# Shaping a Minibinder for a Carboxymuconolactone Decarboxylase-like Protein

A target valine, ringed by the binder's aromatic side chains, sits at the heart of this helical site. The target is a carboxymuconolactone decarboxylase-like domain-containing protein from Gammaproteobacteria, and its partner is a 71-residue minibinder.

Target sequence: MNDDEKTRDYNKAVAAFAKRYLPYKQPLLKTIENFSPELADVVIRHGLYEIWEEMTPLLSYRDKEIATLAALITDNTVMKEITAHTENCLIQGMSKKEVLEILTVLTLYIGVPKIINVMDAVKQAFENYDQHIKNKG

Starting binder: SDVPESLVEPGDSPDDVMLLKFLVRFGKQVLRKYGGNKSHPDVQDAFSDYEDVLREQQGEKFVDKFRQALA

Computed backbone of the complex, before any changes:
Amino acid sequence: MNDDEKTRDYNKAVAAFAKRYLPYKQPLLKTIENFSPELADVVIRHGLYEIWEEMTPLLSYRDKEIATLAALITDNTVMKEITAHTENCLIQGMSKKEVLEILTVLTLYIGVPKIINVMDAVKQAFENYDQHIKNKG
Amino acid sequence: SDVPESLVEPGDSPDDVMLLKFLVRFGKQVLRKYGGNKSHPDVQDAFSDYEDVLREQQGEKFVDKFRQALA
């Protein structure tokens, strides 16, 4: 992939991020860029665009957010990412009740203590989403 | 600030202004990469994508603000 192709993909990743994440997450992209251009290429260009747009056209964004959230909750240590991807589920039109059903299903596979451990991250996402909706009027 | 204060109006929501500033910052980054050449196809492609996001979420008024900030 040449530099012009990478730049086009990167710019599309920026647009995709603006559509799929709440606005308060936007400084994260510049933070990643400033920390490491190589990490930015992996996370932003490859992750947000190449994987999420070009390589996975059959799954909806909602489908991909559900799969991502399940993986992150199973890891059970990445609370900021659990919060962000719960928000992203809501942006994709999931109700809070549907999000709670994901947690309920995961209890079978990871157990009650791990589900309790992520409750605050999920509650935080609900609050962040409600605040965003309120801010838009 | 990447967006002139004169483009931020009293009725603009904080989240709308935040998105505008975000896209203007990345638009300026793309423009700098191509030496300020606004006619470069990759600059035009990026601006079109960012304007589409603004149009869909905030309307033509914010597309105009984006264009003015990058003029």
């Amino acid at each position: 992939m040449n530099d012009d192709e990478k730049t086009r993909d990167y710019n599309k990743a920026v647009a995709a991020f603006a559509k799929r994440y709440l606005p308060y997450k936007q400084p994260l992209l510049k933070t990643i860029e400033n920390f490491s251009p190589e990490l930015a290429d992996v996370v932003i260009r490859h992750g947000l665009y190449e994987i999420w747009e070009e390589m996975t056209p059959l799954l909806s964004y909602r489908d991909k957010e559900i799969a991502t959230l399940a993986a992150l909750i199973t890891d059970n240590t990445v609370m900021k990412e659990i919060t962000a991807h719960t928000e992203n589920c809501l942006i994709q039109g999931m109700s809070k009740k549907e999000v709670l059903e994901i947690l309920t299903v995961l209890t079978l596979y990871i157990g009650v203590p791990k589900i309790i451990n992520v409750m605050d991250a999920v509650k935080q996402a609900f609050e962040n989403y409600d605040q965003h909706i309120k801010n838009k009027g | 600030s990447d967006v002139p204060e004169s483009l931020v109006e009293p009725g603009d929501s904080p989240d709308d202004v935040m998105l505008l500033k975000f896209l203007v910052r990345f638009g300026k980054q793309v423009l700098r990469k191509y030496g300020g050449n606004k006619s470069h196809p990759d600059v035009q492609d990026a601006f079109s994508d960012y304007e589409d996001v603004l149009r869909e979420q905030q309307g033509e008024k914010f597309v105009d603000k984006f264009r003015q900030a990058l003029a």

Every structure and binding effect here is computed, not measured. Each variant is compared with the working design, the best one so far.

## 1. Positions 8 and 30

Problem: What's the likely effect of V to I at position 8 with V to T at position 30?

Solution: Likely a gain in binding, and both changes carry forward. Binder V30, in helix 1, only grazes target N11, whereas the similarly sized threonine rests against it and adds a hydrogen bond. Binder Y50 also gains a bond to N11. Loop position 8 makes no lasting contact either way, so T30 is the likelier cause, though it is not tested alone.

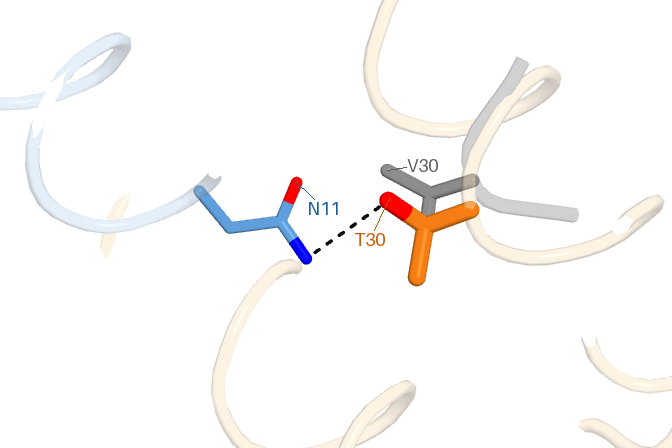
V to T at position 30 beside target N11, with the old side chain gray, the new one orange and the target blue. In every panel, a dashed line is a polar contact in that particular model; only those that persist from model to model count as bonds in the text.

## 2. Position 22

Problem: With F to D at position 22, does the binder still hold on as well?

Solution: No, it is predicted to hold less well. The helix 1 ring nestles among target V14, F17, A18, Q26 and L29, while aspartate reaches only Q26. A short, charged group probably suits this largely greasy patch poorly.

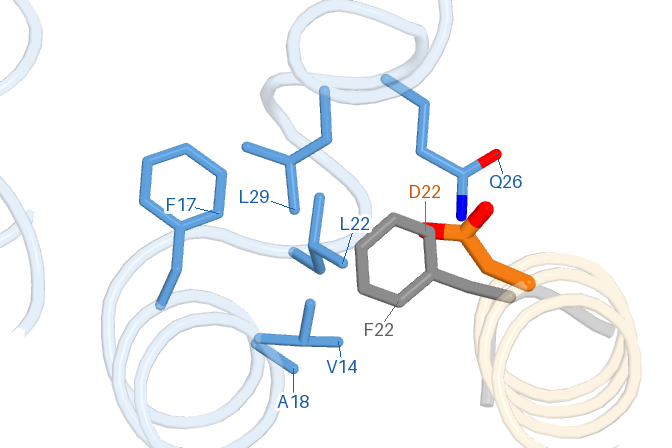
F to D at position 22, with target V14, F17, A18, Q26 and L29.

## 3. Positions 25 and 30

Problem: What binding outcome should we expect from R to N at position 25 with T to Q at position 30?

Solution: Likely impaired. Binder N25 hydrogen-bonds to target K30 but gives up arginine's salt bridge to target E33. Binder Q30 still bonds to target N11, without threonine's close fit. Either loss could matter.

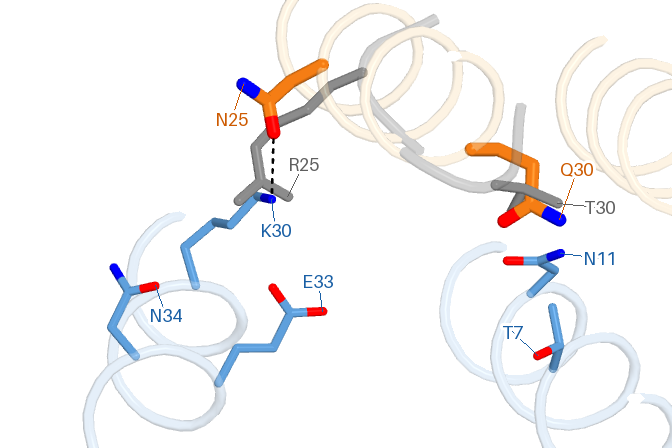
R to N at position 25 and T to Q at position 30, with target N11, K30 and E33.

## 4. Position 33

Problem: How would K to R at position 33 change the interaction?

Solution: It likely wouldn't, so lysine stays. Both helix 1 side chains bond to target T7. Arginine adds a bond to target D3's backbone and a salt bridge to target D4, but binder Y34 loses its bond to D4, perhaps cancelling the benefit.

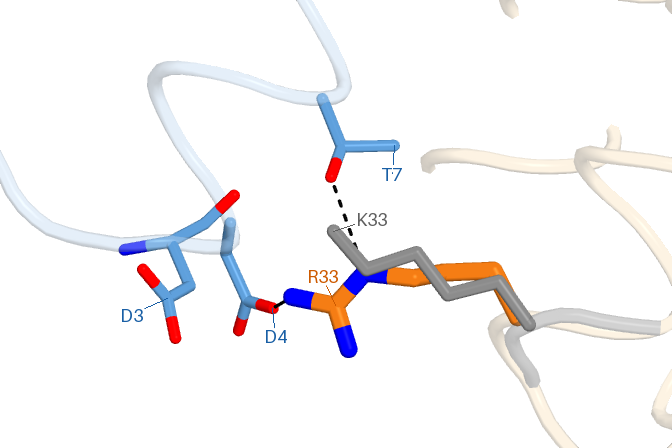
K to R at position 33, with target D3, D4 and T7.

## 5. Positions 15 and 33

Problem: Is binding worse with D to Y at position 15 and K to T at position 33?

Solution: Yes, it is predicted to be far worse. The changes remove helix 1 side chains that hydrogen-bond to target H132 and T7, respectively. The variant cannot be placed reliably, so its contacts offer no explanation.

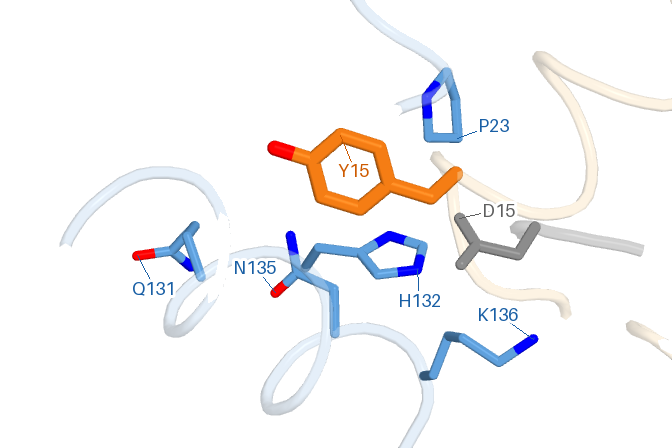
D to Y at position 15, with target P23, H132 and N135.

## 6. Position 15

Problem: How does D to Y at position 15 look on its own?

Solution: Poor; modelled binding deteriorates. Tyrosine still touches target P23 but trades the bond to target H132 for one to N135, while binder F22 loses touch with target F17 and A18. The bulkier residue may unseat the helix.

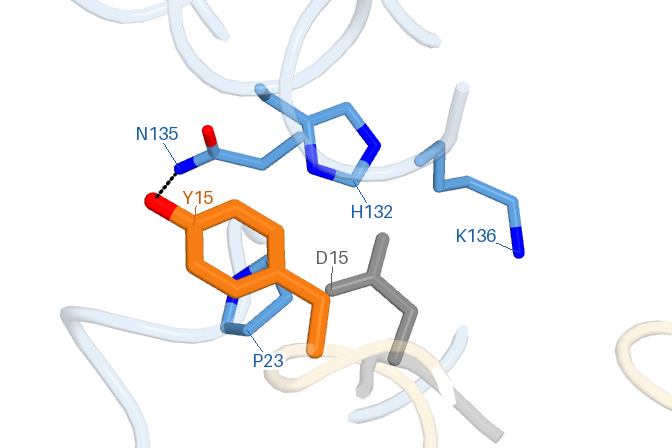
D to Y at position 15, with target P23, H132, N135 and K136.

## 7. Position 19

Problem: What's the likely effect of L to Q at position 19?

Solution: Likely a gain in binding, and Q19 joins the working design. Leucine, in helix 1, merely brushes target A18 and Q26. Glutamine settles against A18 and hydrogen-bonds to its backbone and to Q26, apparently satisfying polar groups that leucine cannot.

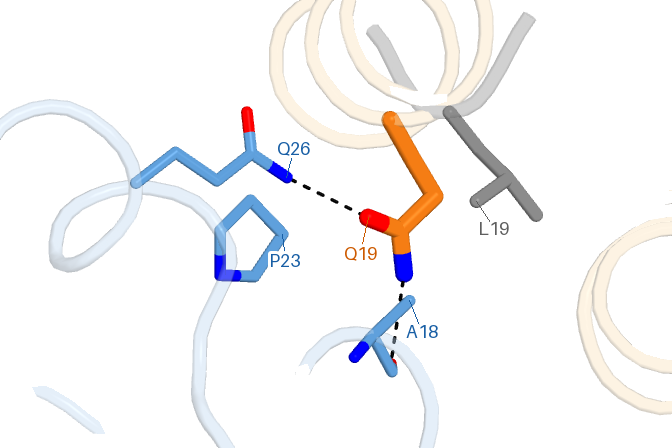
L to Q at position 19, with target A18, P23 and Q26.

## 8. Positions 50 and 57

Problem: With Y to V at position 50 and Q to M at position 57, does the binder hold on as well?

Solution: No, its predicted hold is far weaker. In helix 2, tyrosine bonds to target N11 and covers V14 and A15, all lost with the shorter valine. Methionine forfeits glutamine's bond to target A18's backbone. Their shares of the loss cannot be separated.

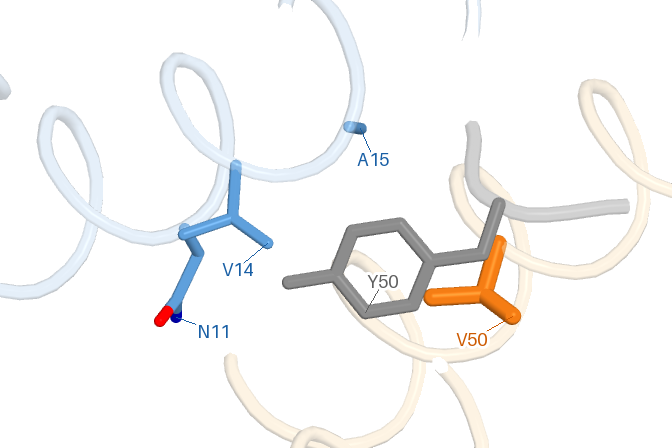
Y to V at position 50, with target N11, V14 and A15.

## 9. Position 16

Problem: What binding outcome should we expect from D to G at position 16?

Solution: Likely impaired. The salt bridge to target K136 disappears, and binder Q19 loses its bond to target Q26. Glycine's flexibility may also loosen helix 1.

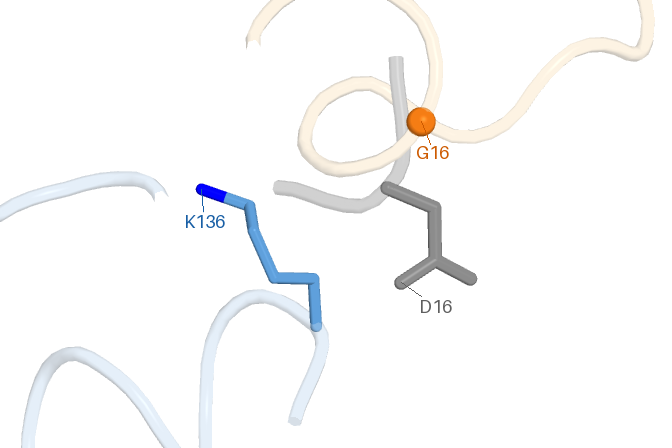
D to G at position 16, with target K136.

## 10. Position 57

Problem: How would Q to H at position 57 change the interaction?

Solution: It likely wouldn't, and glutamine stays. Histidine leans on target K19 in place of hydrogen bonds to target A18 and K136, suggesting some latitude here.

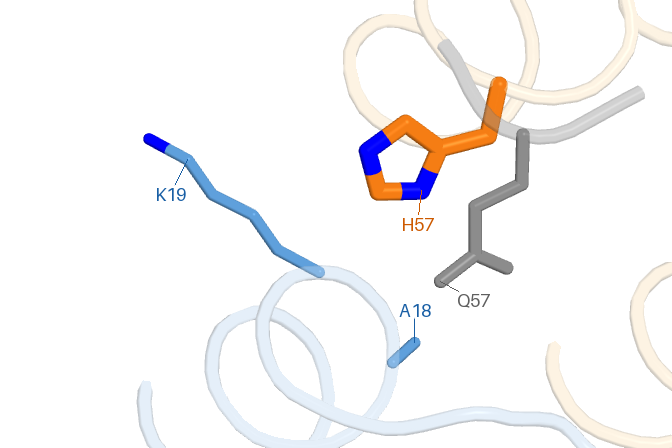
Q to H at position 57, with target A18 and K19.

## 11. Positions 15 and 50

Problem: Is binding worse with D to L at position 15 and Y to I at position 50?

Solution: Yes, computed binding is far worse. Hydrocarbon side chains cannot replace binder D15's hydrogen bonds to target H132 and N135, or binder Y50's to target N11. That reading is tentative, since no trustworthy arrangement of the complex emerges.

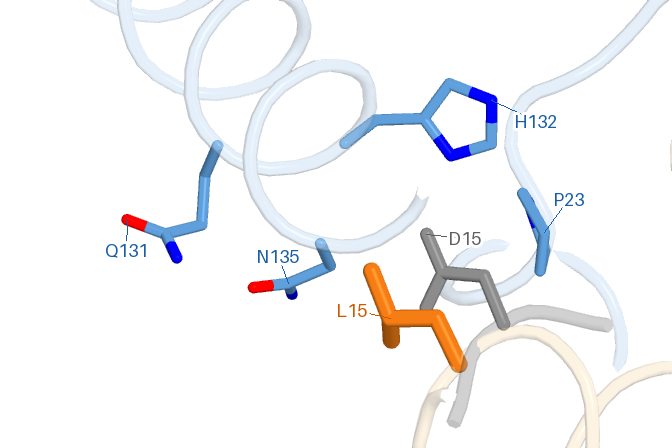
D to L at position 15, with target P23, H132 and N135.

## 12. Position 18

Problem: How does M to Q at position 18 look for binding?

Solution: Poor; predicted binding declines. This helix 1 position keeps touching target P23 and gains a bond to target Q26, but binder Q19 no longer rests on target A18. Methionine's nonpolar surface may suit the proline better.

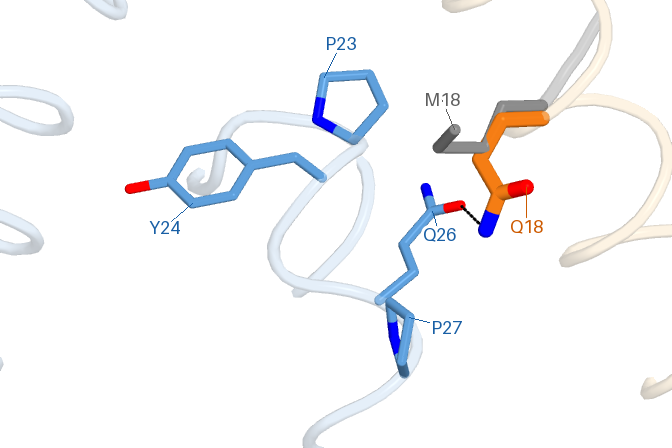
M to Q at position 18, with target P23 and Q26.

## 13. Positions 15 and 22

Problem: What's the likely effect of D to G at position 15 with F to I at position 22?

Solution: Likely a large loss in binding. Glycine drops the bonds to target H132 and N135. Isoleucine, though hydrophobic, meets target Q26 and P27 and leaves V14, F17 and L29. Both changes plausibly contribute.

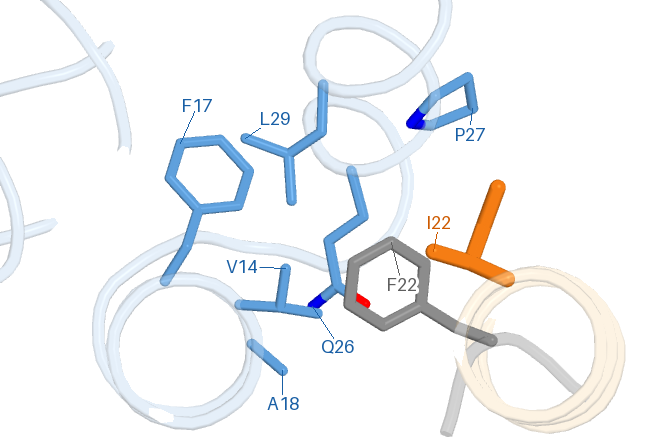
F to I at position 22, with target V14, F17, Q26, P27 and L29.

## 14. Positions 15 and 45

Problem: With D to Y at position 15 and D to Q at position 45, does the binder hold on as well?

Solution: No, it is expected to hold far less well. Tyrosine lies against target H132 and N135 without aspartate's hydrogen bonds. In helix 2, neutral glutamine loses the salt bridge to target K12, possibly compounding the damage.

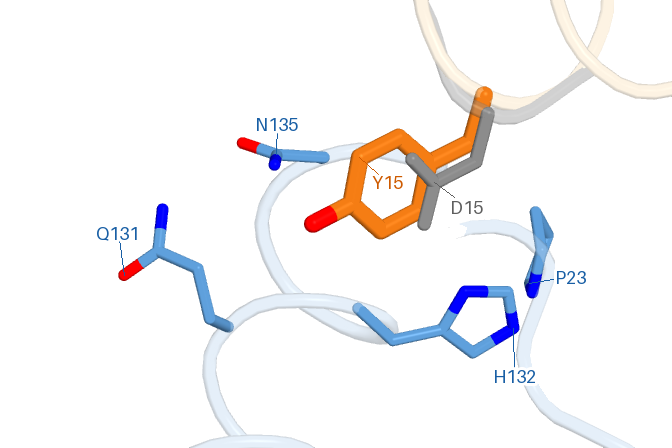
D to Y at position 15, with target P23, Q131, H132 and N135.

## 15. Positions 13 and 42

Problem: What binding outcome should we expect from S to Q at position 13 with D to V at position 42?

Solution: Likely much improved, and both changes carry forward. Binder D42, in helix 2, pairs with target R8 but sits near the like-charged target D4. Valine fits against target D4, T7 and R8, while binder D45 switches its salt bridge from target K12 to R8. Loop position 13 loses contact with target K136. Relieved repulsion and better packing at 42 are the likelier explanation, though neither change is tested alone.

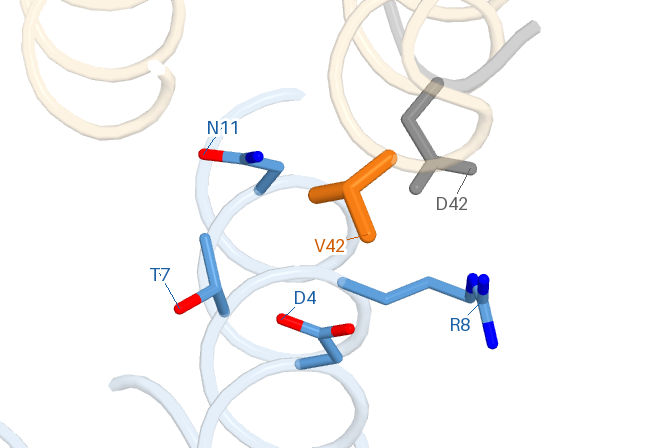
D to V at position 42, with target D4, T7 and R8.

## 16. Positions 15 and 18

Problem: How would D to L at position 15 with M to Y at position 18 change the interaction?

Solution: It is predicted to weaken greatly. Both positions still touch target P23, with leucine also reaching target H132 and K136, and tyrosine target Q26. Yet binder Q19 loses its bond to Q26, and binder Q57 its bond to target A18. Added bulk may displace these polar contacts.

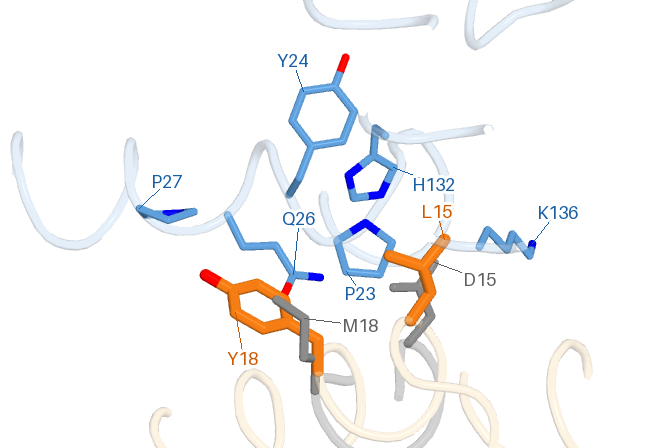
D to L at position 15 and M to Y at position 18, with target P23, Q26, H132 and K136.

## What this target wants

Variant 15 is best overall, with predicted binding far better than the start's. It carries I8, Q13, Q19, T30 and V42.

Final sequence: SDVPESLIEPGDQPDDVMQLKFLVRFGKQTLRKYGGNKSHPVVQDAFSDYEDVLREQQGEKFVDKFRQALA

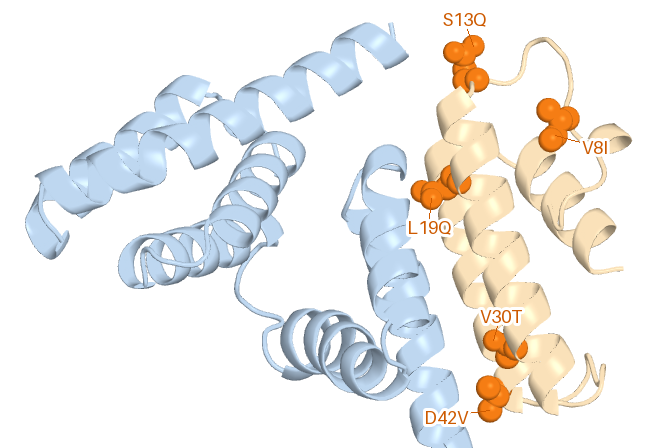
The final complex, with the target pale blue, the binder pale orange and side chains that differ from the start as orange spheres.

The predictions favor an aromatic core, with binder F22, F26 and Y50 around target V14, although F26 is never varied. Beside it they favor well-fitted hydrogen-bonding groups: binder Q19 for target A18 and Q26, and probably binder T30 for target N11. Near the acidic target D4, a compact, uncharged side chain at position 42 appears preferable.

They also favor keeping binder D15, M18 and probably D45, while tolerating arginine at 33 and histidine at 57. They argue against glycine at 16, extra bulk at 15 and losing the rings at 22 or 50, though the evidence for 50 comes only from paired changes.